Mutating an antibody Fv against CopZ

The target was the copper chaperone CopZ from Staphylococcus aureus.

Target sequence: MSQEILNVEGMSCGHCKSAVESALNNIDGVTSADVNLENGQVSVQYDDSKVAVSQMKDAIEDQGYDVV

Starting Fv, numbered sequentially along each chain: VH: QVQLVESGGGVVRPGRSLRLSCAASGFTLSDYDMNWVRQAPGKGLEWVAYISDDGSRSYYRDSVKGRFTISRDDSKNTLYLQMNSLRTEDTAVYYCARFVYSYDIEKRELISEAVWGLGTTVTVSS VL: DIVMTQSPLSLSVTPGEPASISCRSSQSLLLPDGLNNLDWYLQKPGHSPQLLIYLASRRASGVPDRFSGSGSGTEYTLKISRVEAEDVGVYYCMQEYLYRYTFGQGTKLEIK

The two are predicted to dock like this:
């Protein structure tokens, strides 16, 4: 299992956190996602044989937030 | 049915402590972030404290920071508010609350859910 | 801190007539996903608050369609198309920013 920490702009609220975590957890191979609104970081635990970091980035950006 | 029931309120003198409890039923507390909100007599609603679902993050309104501690015991399905160094301005009805968004398949969108407890009264007076 | 300012603070309405309550925030509540992070609550006399409208315009489950919300950015409005006796109570707007919540001062609605 691998961990990735993504820096994400624009998340300031509970619905933002819920949307991003839901989108990431829907990806086959992601086992957990945790959003920290204070520092804008998203920690993702995942199986790197099933999912690429680019898929995580796309899922976050589809919710309206920029991965930097 | 989903329910939150607070207890532990009472009448105390300034400088004393109280611990409030919020018993959750009908849902698993460890799945949700939780909050305390208070309402002074005849006044509006005022957020007090937040705790994350895993308990790793807690935030407080400035006026209670350093005096109040929010905590959870998920094995008892119970939320707590430890209130130290109480002041007369802490007099209020205290509510625990669950603010959450969930996905509604029929509406295909995030849906907000809010569950409030019944409230417990804290009176701080000389 | 985001300051939420409601107007009017008190409102007396004849049954069947419309009512309108404003909420102004000290900074924009419009988020990058295009949603406005503003909720409306009603606290009926002797009861806990109940959610009416979330994300500025979405009605919570069981809320009659005479309640509607609108607005964007820093200005939001709750409308009741025809006020009924059970609408009596205090209305609050609420926002959340970085795990912190703030409420407006409340608007008391009465029947005259």
């Amino acid at each position: 299992m691998s961990q990735e920490i993504l820096n994400v702009e624009g998340m300031s609220c509970g619905h933002c956190k819920s949307a991003v975590e839901s989108a990431l957890n829907n990806i086959d191979g992601v086992t957990s996602a945790d959003v920290n609104l204070e520092n804008g970081q998203v920690s993702v635990q995942y199986d790197d044989s099933k999912v690429a970091v680019s898929q995580m980035k796309d899922a976050i950006e589809d919710q309206g937030y920029d991965v930097v | 049915q989903v329910q939150l029931v607070e207890s532990g309120g009472g009448v105390v003198r300034p400088g004393r402590s109280l611990r409030l409890s919020c018993a959750a039923s009908g849902f698993t507390l460890s799945d949700y972030d939780m909050n305390w909100v208070r309402q002074a007599p005849g006044k509006g609603l005022e957020w007090v404290a937040y705790i994350s679902d895993d308990g790793s993050r807690s935030y407080y309104r400035d006026s209670v920071k350093g005096r109040f501690t929010i905590s959870r015991d998920d094995s008892k399905n119970t939320l707590y508010l430890q209130m130290n160094s109480l002041r007369t301005e802490d007099t209020a009805v205290y509510y625990c609350a669950r603010f959450v968004y969930s996905y509604d398949i029929e509406k295909r969108e995030l849906i907000s859910e809010a569950v409030w407890g019944l409230g417990t009264t804290v009176t701080v007076s000389s | 801190d985001i300051v939420m300012t409601q107007s009017p603070l008190s409102l007396s309405v004849t049954p069947g007539e419309p009512a309108s309550i404003s909420c102004r925030s000290s900074q924009s509540l419009l988020l990058p996903d295009g949603l406005n992070n503003l909720d409306w609550y009603l606290q009926k006399p002797g009861h806990s608050p109940q959610l009416l409208i979330y994300l500025a315009s979405r009605r919570a489950s069981g809320v009659p369609d005479r309640f509607s919300g609108s607005g964007s950015g820093t200005e939001y409005t709750l409308k009741i198309s025809r006020v009924e006796a059970e609408d009596v109570g205090v209305y609050y707007c609420m926002q959340e920013y970085l795990y912190r919540y703030t409420f407006g001062q409340g608007t008391k609605l009465e029947i005259k």

All structures and binding outcomes here were computed, and none were measured.

The first trial combined VH S102G and VL D33N. VH S102 had no steady contact, while VL D33 hydrogen-bonded to target H15 and Y65. The variant was predicted to associate far more readily than the starting design and became the parent sequence. The VH G102 backbone hydrogen-bonded to target S18, VL N33 only grazed target Q63 and Y65, and VH S112 gained a hydrogen bond to target H15. The loops may have settled better around this helix, though neither mutation was tested alone.

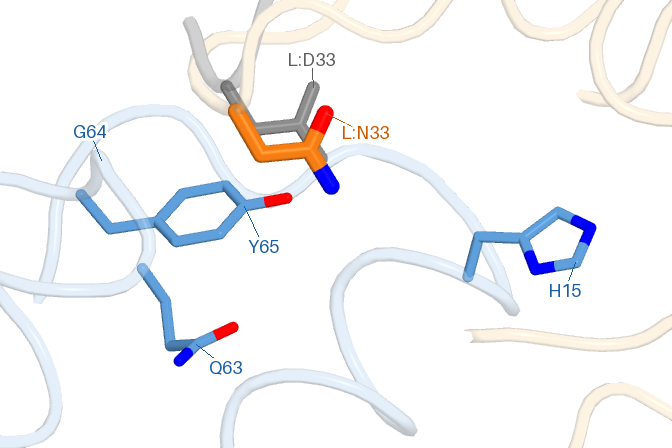
VL D33N, with the old side chain gray, the new one orange, and target H15, Q63, G64 and Y65 blue. Dashes in these pictures mark polar contacts in a single prediction; a bond that most other predictions lack is treated as absent in the text.

Trial 2 paired VH G102S with VL Y97H. The glycine had bonded to target S18, and the tyrosine had rested against target S12. Here the mutations kept predicted binding about steady, and the parent sequence stayed. Both contacts became faint, but VH Y103 reached target A19 and Q63, perhaps compensating. Glycine therefore did not appear essential.

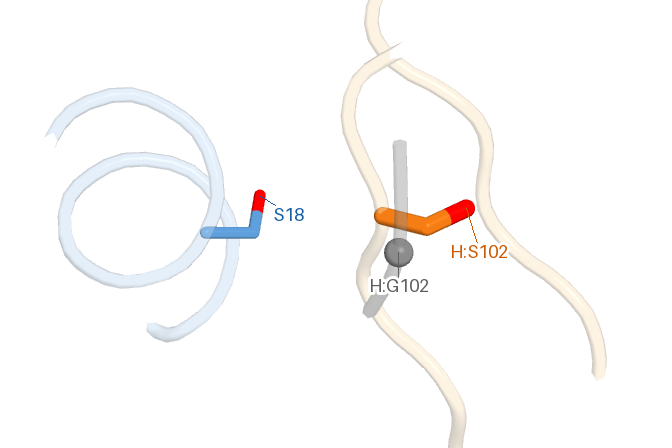
VH G102S beside target S18.

Trial 3 introduced VH Y101N and VL L55T. Both original residues lay against target H15, and the tyrosine also covered target G14. The changes seemed to hurt predicted binding. VH N101 added hydrogen bonds to target H15 and S18, and VL T55 still met the histidine, but VH L110 lost target H15 and A19. Polar contacts may have been a poor substitute for nonpolar cover.

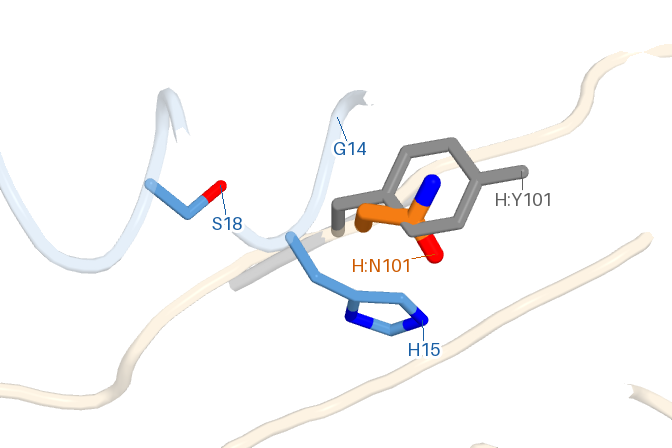
VH Y101N with target G14, H15 and S18.

Trial 4 made VH I105T, VH R108G and VL A60I, all at positions without steady target contact. The variant was predicted to bind slightly more strongly than the parent sequence, and all three mutations were carried forward. The new residues made no steady contact either, so the contacts did not explain the gain.

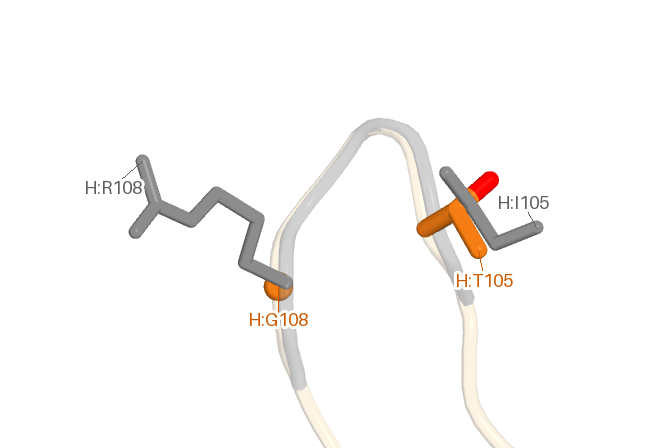
VH I105T and R108G, with no target residue near enough to draw.

Trial 5 tested VH Y59R and Y101T. The first tyrosine had hydrogen-bonded to target E38, and the second had covered target G14 and H15. In the model, these mutations disfavored binding. VH R59 formed a salt bridge with target E38 and VH T101 hydrogen-bonded to target G14 and S18, while VH G102 lost its bond. Again, added polar contacts may not have repaid the loss of aromatic rings.

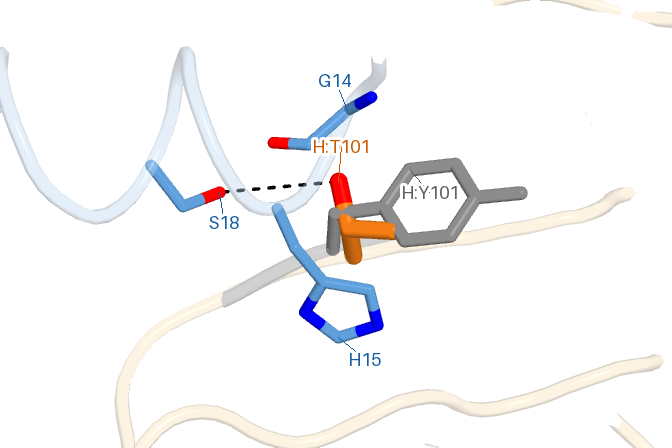
VH Y101T with target G14, H15 and S18.

Trial 6 combined VH G102L, at the residue bonded to target S18, with VL I60L, which lay outside the contacts. The variant was expected to associate less readily than the parent sequence. VH L102 only brushed target S18, which bonded to the neighboring backbone instead and lost contact with VH L110. Leucine was probably too bulky so close to the helix.

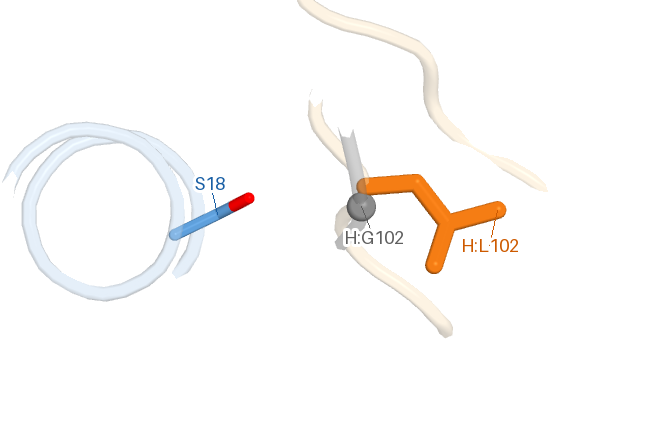
VH G102L beside target S18.

Trial 7 made VL E96Y and Y99F. The glutamate had touched target C13 and hydrogen-bonded to the target G14 backbone, while the tyrosine had leaned on target L37. Here the mutations lowered predicted binding sharply. The complex could not be modelled with confidence, leaving no contacts to interpret. Replacing the glutamate was the more drastic change and a plausible cause.

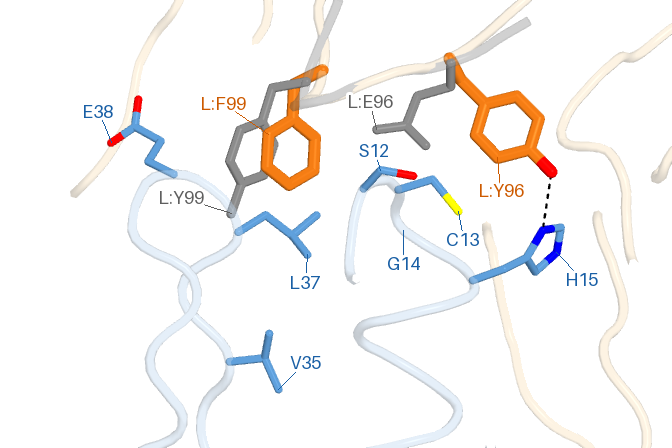
VL E96Y and Y99F with target S12, C13, G14, H15, L37 and E38.

Trial 8 introduced VH R57T and E109Q. The arginine had skimmed target N36, and the glutamate had no steady contact. The changes seemed to help predicted binding, and both entered the parent sequence. VH T57 lightly touched target E38, VH Y59 lost its hold on that residue, and VL P32 gained target G64. The arginine had approached target K17 in some earlier models, so removing its charge may have eased repulsion.

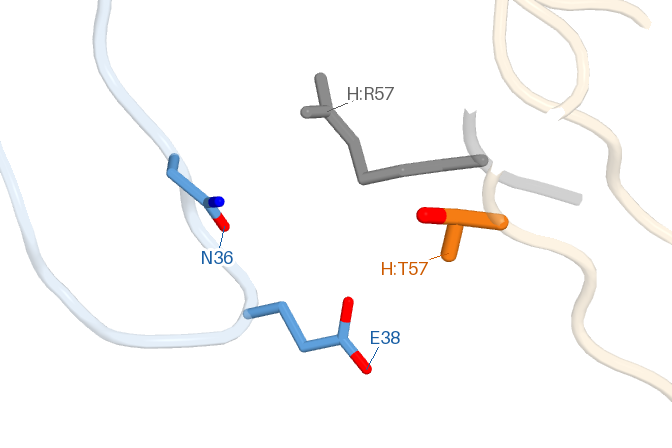
VH R57T with target N36 and E38.

Trial 9 combined VH Y103Q, VL N33L and VL Y97H. The tyrosines had rested on target S22 and S12, respectively, and the asparagine had grazed target A19, Q63 and Y65. The variant was predicted to bind far less strongly than the parent sequence. VL L33 met target Q63, but VH Q103 had no steady contact, VL H97 only a faint one, and VH Y101 left target G14 and H15. Since VL Y97H had been tolerated in trial 2, suspicion fell more on the other mutations.

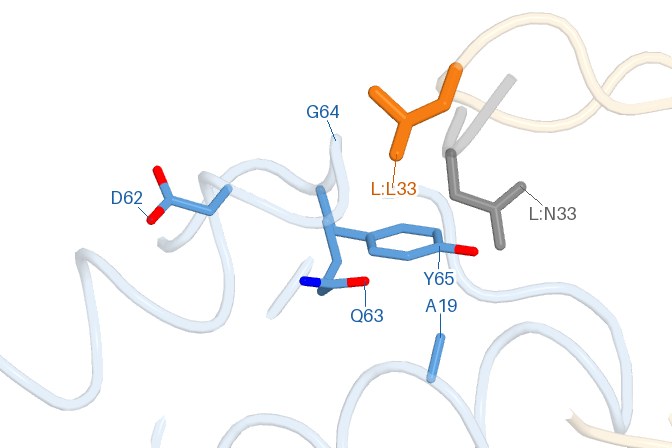
VL N33L with target A19, D62, Q63, G64 and Y65.

Trial 10 paired VH T57S with VH L110P. The threonine had brushed target E38, whereas the leucine had spanned target H15, S18 and A19. These mutations strongly disfavored modelled binding. Neither new residue held a contact, and VH residues 101 to 103 lost contacts with the helix, although VH D33 gained a salt bridge to target K17. Proline probably removed a nonpolar anchor and distorted the loop.

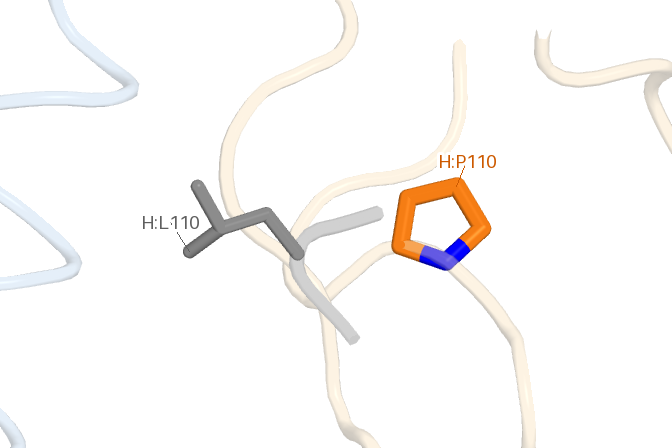
VH L110P, with the old binder overlaid on the new pose and no target residue near enough to draw.

Trial 11 tested VH Y101Q and VL E96L. The tyrosine had covered target G14 and H15, and the glutamate had engaged target C13 and G14. The variant was predicted to associate far less readily than the parent sequence. VH Q101 hydrogen-bonded to the target backbone, but VL L96 only skimmed target S12 and C13. Leucine's side chain cannot accept a hydrogen bond, which may have mattered at the start of a helix, where backbone NH groups are often exposed.

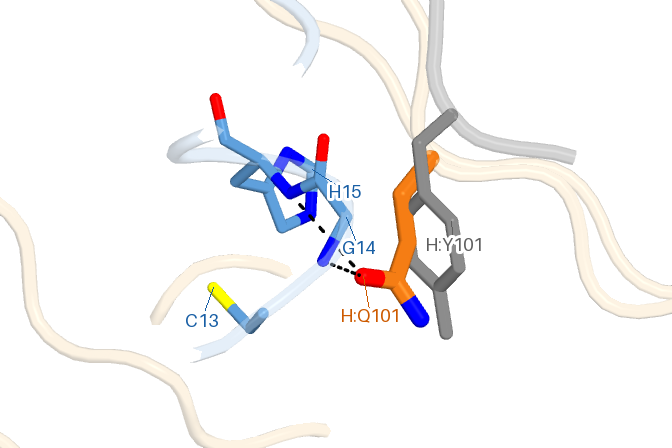
VH Y101Q with target C13, G14 and H15.

Trial 12 made VH G102T, VH L110I and VL Y97H. The glycine had bonded to target S18, the leucine had spanned target H15, S18 and A19, and the tyrosine had met target S12. Here the mutations greatly lowered computed binding. The pose shifted, leaving VH T102 without steady contact, and VH I110 and VL H97 just grazing target Q63 and S12, respectively. Side chains that branch near the backbone may have fitted this VH loop poorly.

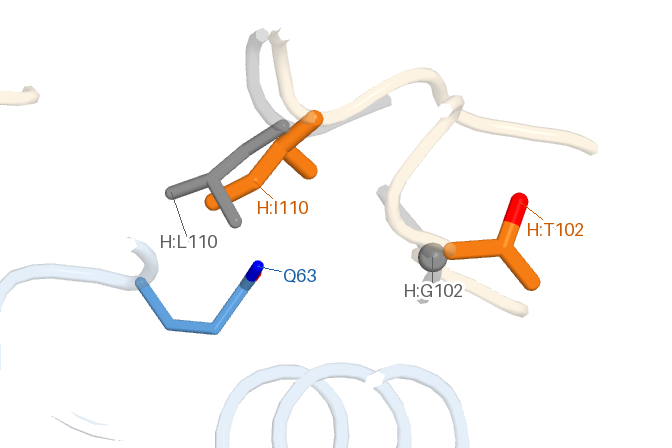
VH L110I and G102T with target Q63, the old binder overlaid on the new pose.

Trial 13 introduced VL P32F, N33Y and L98N. The proline had sat against target G64 and Y65, the asparagine loosely nearby, and the leucine against target S12 and L37. The changes seemed to hurt predicted binding badly. VL F32 reached target A19, Q63 and Y65, and VL Y33 bonded to the target D62 backbone. VL N98 kept the backbone bond to target S12 but lost target L37. That loss, or a loop reshaped by larger rings, may have been responsible.

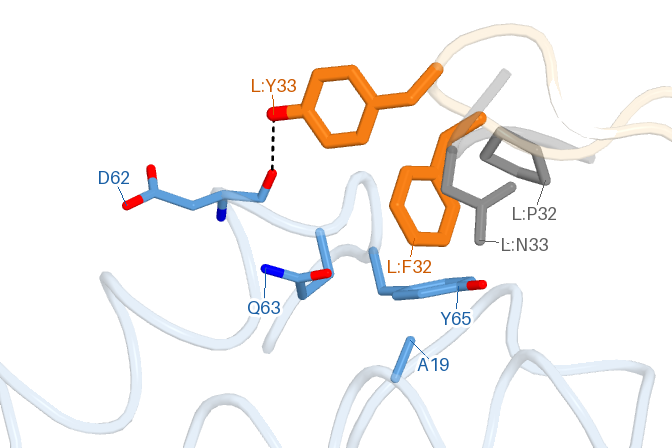
VL P32F and N33Y with target A19, D62, Q63 and Y65, the old binder overlaid on the new pose.

Trial 14 combined VH Y59R, Y103W and L110K. VH Y59 had brushed target E38, VH Y103 had met target S22, and VH L110 had lain along the same helix. The variant was expected to bind far less strongly than the parent sequence. In a shifted pose, VH R59 formed a salt bridge with target E38, VH W103 took over target H15 and A19, and VH K110 had no steady contact. Lysine's charge probably suited the leucine's site poorly.

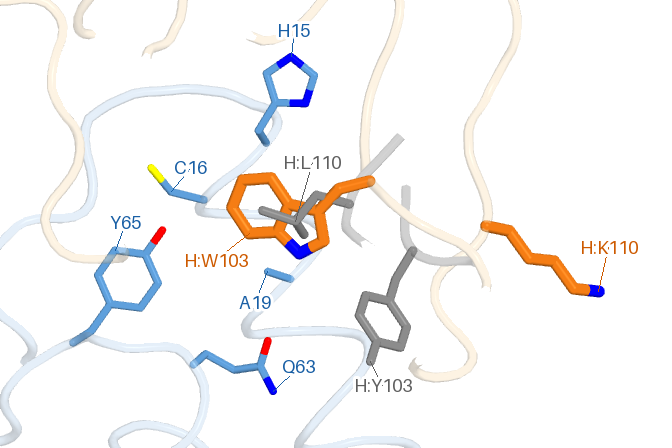
VH Y103W and L110K with target H15, C16, A19, Q63 and Y65, the old binder overlaid on the new pose.

Trial 15 paired VL P32Y with VL L55S. The proline had touched target G64 and Y65, and the leucine target H15. These mutations strongly disfavored predicted binding. VL Y32 gained a hydrogen bond to target D66, but VL S55 scarcely reached target H15, and VH L110 lost target S18 and A19. A gain at the rim apparently could not offset a looser center.

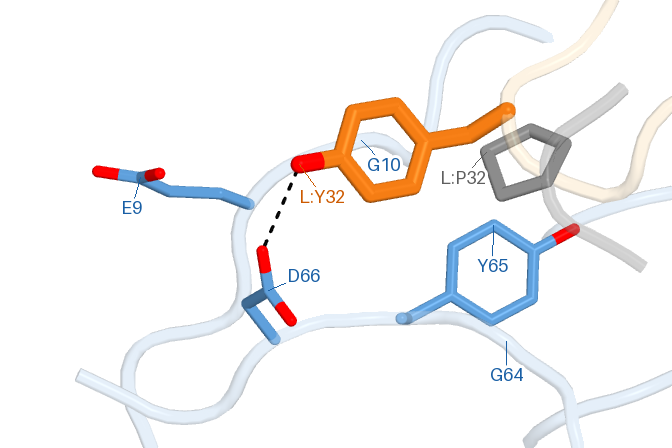
VL P32Y with target E9, G10, G64, Y65 and D66.

Trial 16 tested VH Y103N and VL L55Q, replacing residues that had rested on target S22 and H15, respectively. The variant was predicted to associate far less readily than the parent sequence. No reliable pose emerged, so the loss of nonpolar surface remained only a possible explanation.

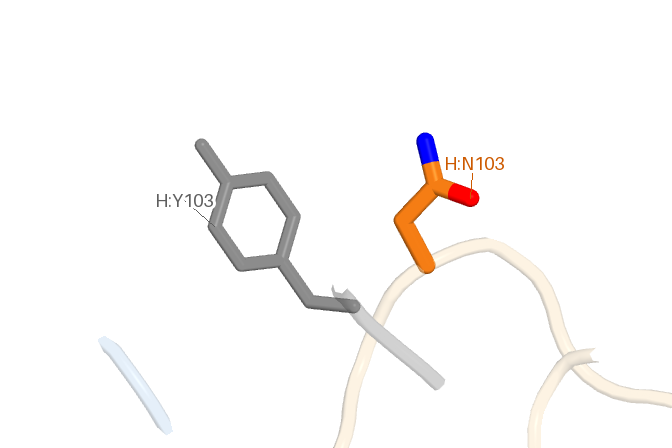
VH Y103N, with the old binder overlaid on the new pose and no target residue near enough to draw.

The best design was the parent sequence from trial 8, carrying VH R57T, S102G, I105T, R108G and E109Q with VL D33N and A60I. Its interface was modelled confidently, and its predicted binding was far better than the starting design's.

Final sequence: VH: QVQLVESGGGVVRPGRSLRLSCAASGFTLSDYDMNWVRQAPGKGLEWVAYISDDGSTSYYRDSVKGRFTISRDDSKNTLYLQMNSLRTEDTAVYYCARFVYGYDTEKGQLISEAVWGLGTTVTVSS VL: DIVMTQSPLSLSVTPGEPASISCRSSQSLLLPNGLNNLDWYLQKPGHSPQLLIYLASRRISGVPDRFSGSGSGTEYTLKISRVEAEDVGVYYCMQEYLYRYTFGQGTKLEIK

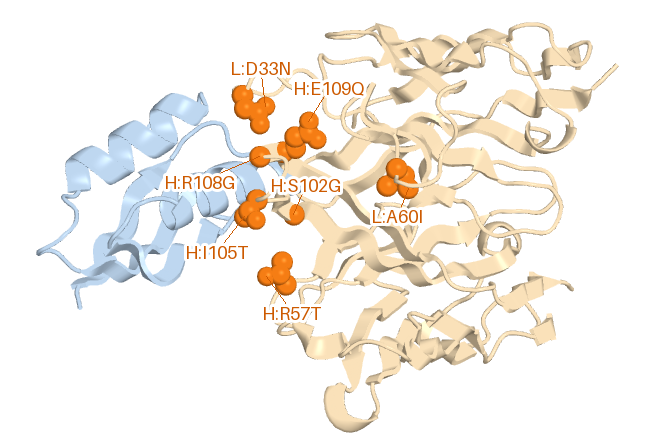
The final complex, with the target pale blue, the binder pale orange and the mutated side chains as orange spheres.

Overall, the predictions favored aromatic and nonpolar cover on the target helix from G14 to S22. VH Y101, VH L110 and VL L55 surrounded target H15, VH S112 hydrogen-bonded to it, and VH Y103 met target S22. A small residue suited VH 102, beside target S18. Nearby, the favored design kept VL E96 bonded to the target G14 backbone, VL L31 against the target cysteines, VL Y97, L98 and Y99 across target S12 and L37, and the compact VL P32 against target G64 and Y65. Neutral polar residues at VL 33 and VH 57 accompanied the clearest gains.

The predictions disfavored polar replacements around the helix, larger residues at VH 102, large rings at VL 32, and the loss of VH L110 or VL E96, even when new hydrogen bonds or salt bridges appeared. Because every trial changed several residues together, these preferences for single positions remained inferences.